Antibody Fv variants against a bacterial winged helix-turn-helix transcriptional regulator

Target sequence: MLDEQEINRLAETFKVLGDPTRIKILSALATEELCVCDLAAALELSVSAVSHQLRVLKGARLVKYRREGKNIFYSLDDEHVISLFRLALEHVRHN

Starting Fv (heavy chain HC and light chain LC, each numbered sequentially): VH: EVQLVQSGAEVKKPGSSVKVSCKASGGSFLLVTISWVRQAPGQGLEWMGGIVLLIGKANYAQKFQGRVTITADESTSTAYMELSSLRSEDTAVYYCARKEQSLGGVIIWGQGTLVTVSS VL: NFMLTQPHSVSESPGKTVTISCTRSSGSISIGRLYWYQQRPGSAPTTVIYRGTNRPSGVPDRFSGSIDSSSNSASLTISGLKTEDEADYYCQSRDVSLGIDVFGGGTKLTVL

In silico complex, binder last:
């Protein structure tokens, strides 16, 4: 049986995933690492709107970043996030 | 030690189709983007299309839209490129290239597949 | 769509340095999506620079990549030229919004 902390963390993770804009960001990051400007251009959103969504995603450990010079590049956080996204996508398509 | 091995050379008649395979070994298949790039004799590299395996979405260069289909089979770790309505100017070496996101986006190239279109 | 323009050919003597340019026609050039490939005659391309400045394992450090935002271009620099560097060189970038790759026309490097 899951403890209350695990239940709450799992619910929070799915709540963060339950947003079309955040799903679009995750989908774009499936192709390559991208900076905020690249994501903003690809999704036709402001830099500030994408930055906000990335902070939410990072807080839920769904994305990570690394610094290379003056640039910050975002990617999917780890193999578990990748597997979760793929399985959810397969489920949606199964119908 | 990611490797891409492509199917063998083919000779085709105008108006027919060709399907080239690209089998990947090593690395995570889900973190892979497979591109198809061709090179006509004496010419440069021309991107035809690619597939993002995690989401199963293919995108194509406008020049090939409607003639090219790119697919993948996860169970065999194999990507495919099918080009229809072949013409003599489709004679080229066809390459697959693998972008491995887990390796920082390094690109690995297949050995190439010669497709000759002649009557 | 944008285009990537390269010089058709460059030549230089062994031991010298050569720079091959790659200019993007529209939109800003992005270091994170800029690649350089080497293709020797009769061979498949191999990657010499990925993400603008990084070298894959096995590529000598005399190969370097850079970006110049003011000219909207990338450069491949090869120092200490050797005869085995004689090849065709291609730059490539990705249009993220359209999900397509764009290749430069290629540059033939001759080492005389």
């Amino acid at each position: 049986m899951l403890d209350e902390q695990e239940i709450n963390r799992l619910a929070e993770t799915f709540k963060v995933l339950g947003d079309p804009t955040r799903i679009k960001i995750l989908s774009a990051l499936a192709t390559e690492e991208l900076c905020v400007c690249d994501l903003a251009a690809a999704l036709e959103l402001s830099v500030s709107a994408v930055s906000h969504q990335l902070r939410v995603l990072k807080g839920a450990r769904l994305v990570k970043y690394r610094r290379e010079g003056k640039n910050i590049f975002y990617s999917l956080d780890d193999e578990h996030v990748i597997s979760l996204f793929r399985l959810a996508l397969e489920h949606v398509r199964h119908n | 030690e990611v490797q891409l091995v492509q199917s063998g050379a083919e000779v085709k008649k105008p108006g027919s189709s060709v399907k080239v395979s690209c089998k990947a070994s090593g690395g995570s298949f889900l973190l892979v983007t497979i591109s198809w790039v061709r090179q006509a004799p004496g010419q440069g590299l021309e991107w035809m299309g690619g597939i993002v395996l995690l989401i199963g979405k293919a995108n194509y260069a406008q020049k090939f839209q409607g003639r090219v289909t790119i697919t993948a089979d996860e169970s065999t770790s194999t990507a495919y490129m099918e080009l229809s309505s072949l013409r003599s100017e489709d004679t080229a070496v066809y390459y697959c290239a693998r972008k491995e996101q887990s390796l920082g986006g390094v690109i690995i190239w297949g050995q190439g597949t010669l497709v000759t279109v002649s009557s | 769509n944008f285009m990537l323009t390269q010089p058709h050919s460059v030549s230089e003597s062994p031991g010298k340095t050569v720079t091959i340019s790659c200019t993007r026609s529209s939109g800003s050039i992005s270091i994170g999506r800029l690649y350089w490939y080497q293709q020797r005659p009769g061979s498949a391309p191999t990657t010499v620079i990925y993400r603008g400045t990084n070298r894959p394992s096995g590529v000598p450090d005399r190969f370097s990549g850079s970006i110049d935002s003011s000219s909207n271009s990338a450069s491949l620099t090869i120092s200490g030229l050797k005869t085995e560097d004689e090849a065709d060189y291609y730059c490539q970038s990705r249009d993220v919004s359209l999900g397509i790759d764009v290749f430069g026309g290629g540059t033939k490097l001759t080492v005389l």

All structures here were modeled, and every effect on binding is a prediction, not a measurement.

1. The first design combined HC K99N and LC N54P. In the starting Fv, the initial baseline, the lysine formed a salt bridge with target E32 and the asparagine hydrogen-bonded to target E68. Predicted affinity was about the same, and neither mutation was kept. HC N99 only grazed target T31 and E32, while the proline rested against E68, so neither polar bond seemed essential in this background.

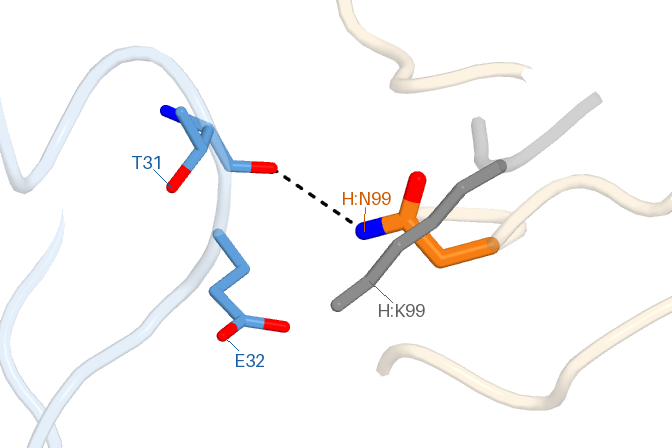
HC K99N near target T31 and E32, with the old side chain gray, the new one orange and target residues blue. Dashes in these pictures mark polar contacts in a single prediction; the text goes by what most predictions agree on, which may be fewer bonds.

2. HC L54K and LC V96M replaced a leucine nestled among target A30, I82, F85 and R86 and a valine touching target L34 and A42. Predicted binding was far weaker, and the baseline stayed. No reliable pose emerged. Burying a charge in a largely nonpolar patch was a plausible cause, although the longer methionine may have contributed.

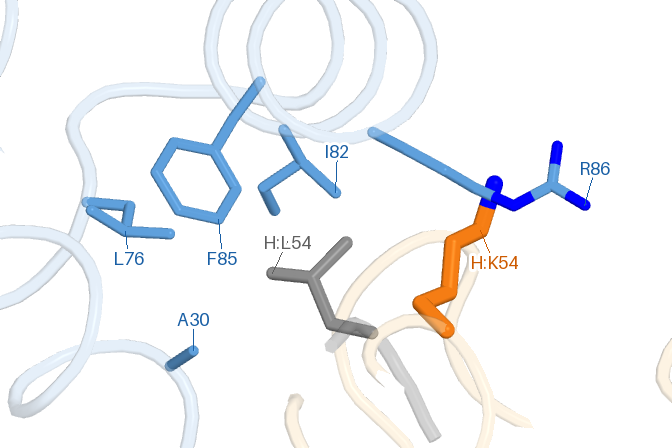
HC L54K overlaid on the baseline pose, with target A30, I82, F85 and R86.

3. HC L30Q and HC L31H changed leucines that lay against target R86 and I82, respectively. The pair was predicted to be harmless but was not adopted. The glutamine made little contact, whereas the histidine packed against target A30 and I82 and hydrogen-bonded to the backbone of L29 and A30. Gains and losses may have canceled.

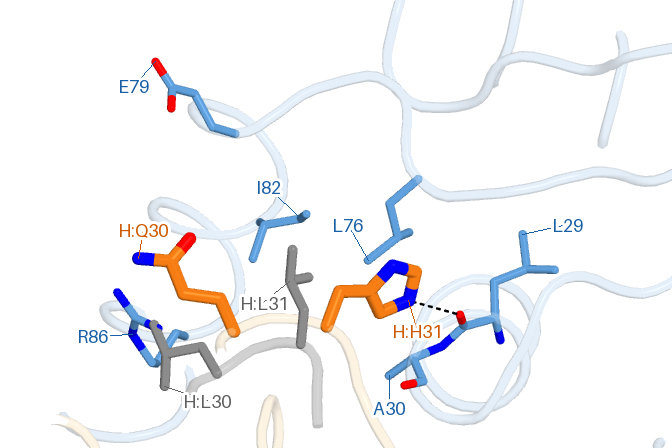
HC L30Q and HC L31H with target L29, A30, I82 and R86.

4. HC Q101R altered a glutamine that touched target E32 and hydrogen-bonded to the backbone of L29 and E32. The design scored level with the baseline and was set aside. Arginine still touched target E32 and bonded to the backbone of L29 and A30, apparently doing much the same job.

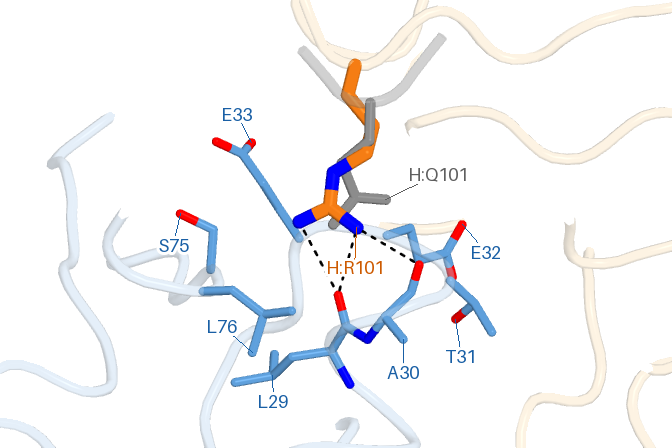
HC Q101R beside target L29, A30 and E32.

5. LC R51E reversed the charge of a residue that formed salt bridges with target E33 and E68 while sitting near R66. It was expected to reduce affinity and was dropped. The modeled pose was uncertain, but placing a carboxylate beside two target glutamates probably cost more than any attraction to R66 returned.

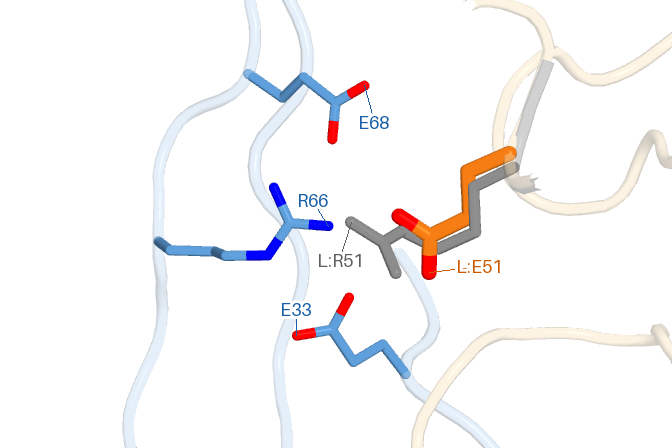
LC R51E overlaid on the baseline pose, with target E33, R66 and E68.

6. HC G56D and LC I31N changed residues that merely brushed the target, the first at R93 and the second at N71 and F73. Predicted binding was essentially unchanged, so the baseline stood. The aspartate stayed only loosely near target R93 and the asparagine near N71, suggesting that both positions were peripheral.

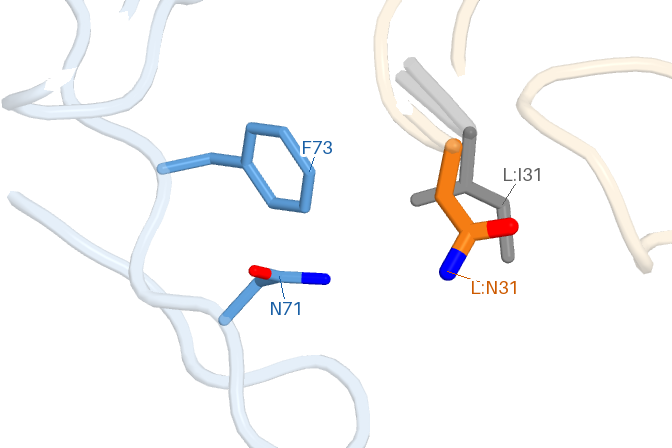
LC I31N near target N71 and F73.

7. LC S30T added a methyl group to a serine that scarcely reached target D38. Predicted affinity hardly moved, and the serine was retained. Threonine packed against target D38 and hydrogen-bonded to it. The contacts alone did not explain why this brought no benefit.

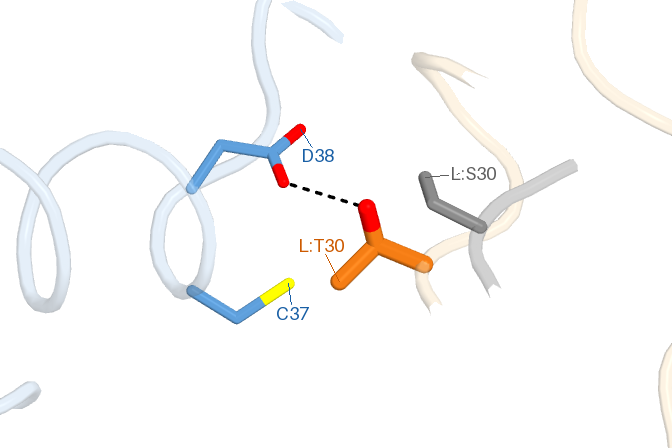
LC S30T beside target C37 and D38.

8. LC S30Y and LC S97V replaced serines in light contact with the target, the first at D38 and the second at A41 and A42. The design scored about even with the baseline, which remained. Valine packed against target A41, but tyrosine only skimmed C35, D38, N71 and F73, so the added bulk probably buried little surface.

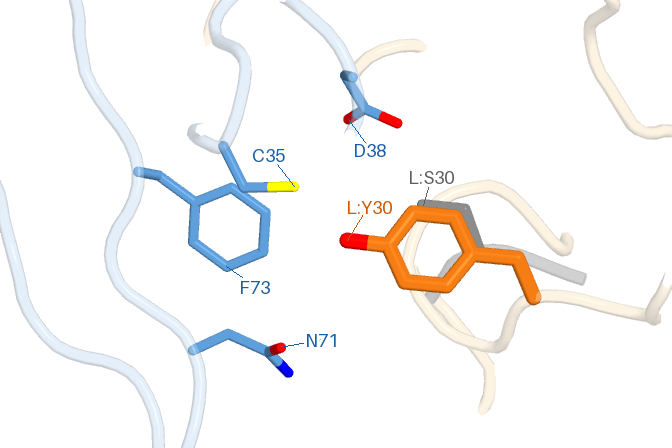
LC S30Y with target C35, D38, N71 and F73.

9. HC Q101K and LC R51H changed the glutamine bonded to the target backbone at L29 and E32 and the arginine paired with target E33 and E68. Predicted binding was similar, and neither was carried forward. Lysine lost the backbone bonds, while histidine hydrogen-bonded to target E68 and packed against it and F73. A new bond from HC T33 to the backbone of target T31 may have helped compensate.

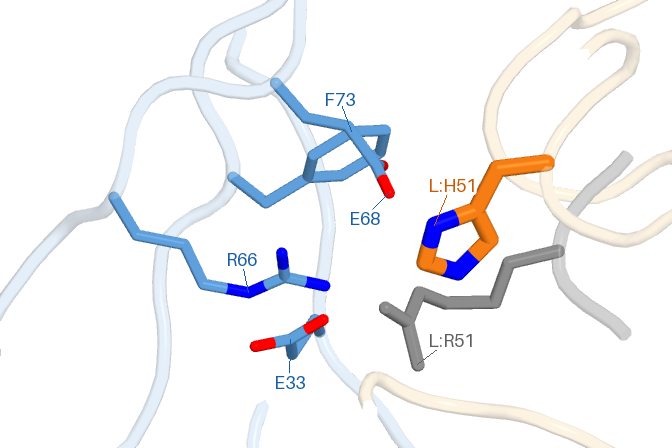
LC R51H among target E33, R66, E68 and F73.

10. HC L54D and HC Q101Y replaced the leucine lying against target A30, I82, F85 and R86 and the glutamine bonded to target L29 and E32. Predicted affinity was far lower, and the design was discarded. It could not be placed confidently. As in design 2, a charge in the nonpolar patch was the likely problem, though neither design isolated that mutation.

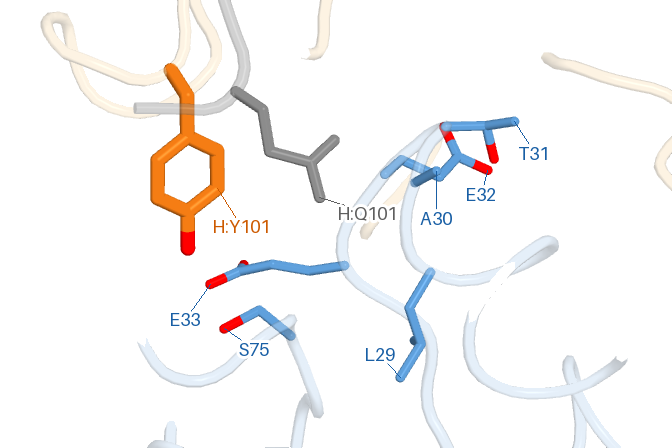
HC Q101Y overlaid on the baseline pose, near target L29, A30 and E32.

11. LC R33L removed an arginine that lay against target E32 and D38 and formed a salt bridge with the latter. The mutation was predicted to be helpful, and this design became the baseline. Leucine kept both packing contacts and added target L34, while LC R94 gained a salt bridge to target E32. Nonpolar packing and the new ion pair apparently outweighed the lost one.

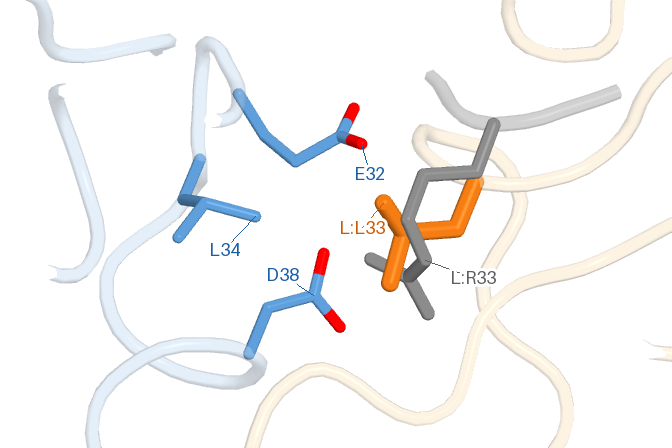
LC R33L against target E32, L34 and D38.

12. HC K99V and LC N54L replaced the lysine paired with target E32 and the asparagine bonded to target E68. The design scored below the baseline and was not kept. Leucine packed against target E68, but valine hardly reached E32, and LC R94 also lost its salt bridge there. Since design 1 tolerated other mutations at both positions, the loss may have reflected these particular side chains or the removal of both ionic partners of target E32.

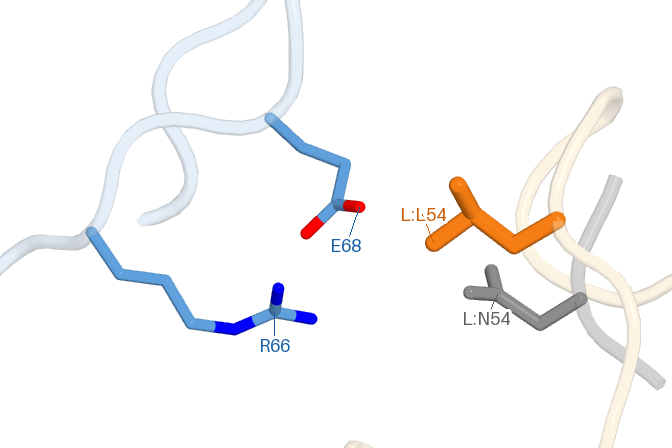
LC N54L near target R66 and E68.

13. HC G105N and LC S97R changed a glycine with no steady target contact and a serine that by now rested on target A42. Predicted affinity was higher, and both joined the baseline. Asparagine packed against target E32 and bonded to the E33 backbone, while arginine lay along A42 and E44. Either extension of the interface could have supplied the gain.

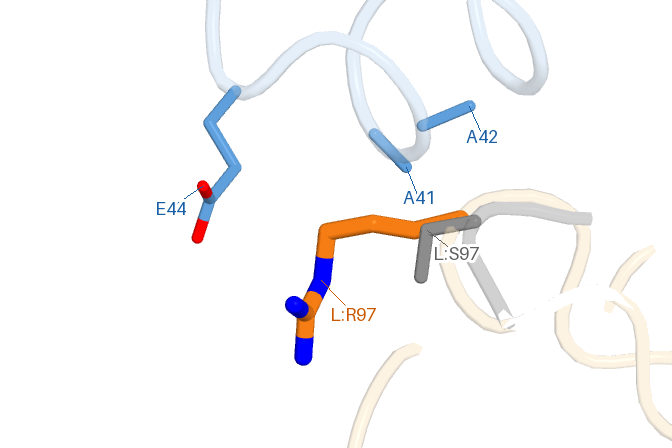
LC S97R with target A41, A42 and E44.

14. LC G32E and LC R94H altered a glycine that grazed target F73 and the arginine paired with target E32. Predicted binding was much weaker, so the baseline held. Glutamate packed against target F73, but histidine made only faint contact with E32. The lost salt bridge, an added acid near an acidic surface, or the loss of glycine's backbone freedom could each have mattered.

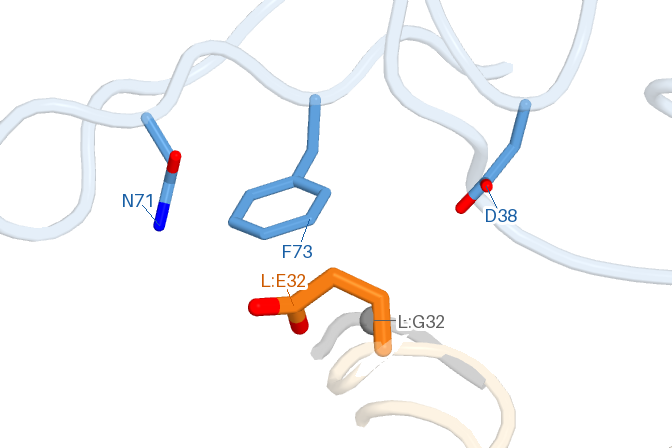
LC G32E near target D38, N71 and F73.

15. HC I55L and LC R51Q came together. In the baseline, the isoleucine touched target S27 and A30 and made a backbone hydrogen bond to R93, while the arginine paired with target E68 close to R66. The combination was expected to enhance affinity and was adopted. Leucine kept the backbone bond and packed against target A30 and F85, and glutamine hydrogen-bonded to target E33 and R66. Relief of charge repulsion, a better nonpolar fit, or both may have been responsible.

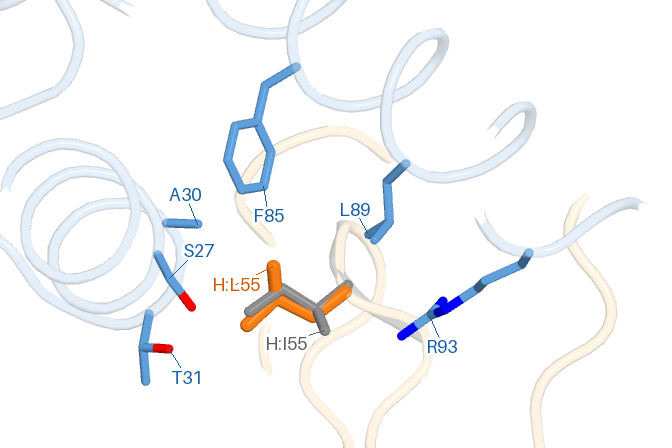
HC I55L with target S27, A30, F85 and R93.

Design 15 was the best overall, with predicted binding far stronger than that of the starting Fv. It carried HC I55L, HC G105N, LC R33L, LC R51Q and LC S97R.

Final sequence: VH: EVQLVQSGAEVKKPGSSVKVSCKASGGSFLLVTISWVRQAPGQGLEWMGGIVLLLGKANYAQKFQGRVTITADESTSTAYMELSSLRSEDTAVYYCARKEQSLGNVIIWGQGTLVTVSS VL: NFMLTQPHSVSESPGKTVTISCTRSSGSISIGLLYWYQQRPGSAPTTVIYQGTNRPSGVPDRFSGSIDSSSNSASLTISGLKTEDEADYYCQSRDVRLGIDVFGGGTKLTVL

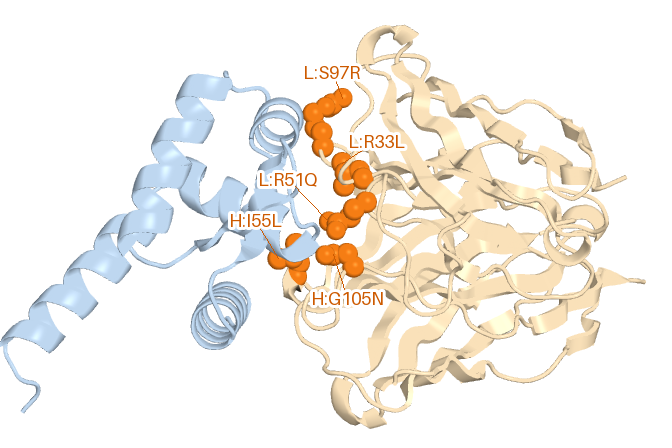
The final complex, with the target pale blue, the binder pale orange and side chains that differ from the start as orange spheres.

The predictions favored nonpolar side chains on two target patches: leucines at HC 54 and HC 55 around A30, I82 and F85, and LC L33 with LC V96 around L34. Among the retained mutations, only LC R33L was tested alone.

At target E32 and E33, they favored positive or hydrogen-bonding partners, namely HC K99, LC R94 and HC N105. A neutral polar residue at LC 51 suited the mixed charges of target E33, R66 and E68, and a long arginine at LC 97 reached target E44. The substitutions tried at HC 30, HC 31, HC 56, LC 30 and LC 31 made little difference.

The models disfavored an acid at LC 51. On the less direct evidence of paired mutations, they also argued against a charge at HC 54, an acid at LC 32 and giving up the LC R94 salt bridge.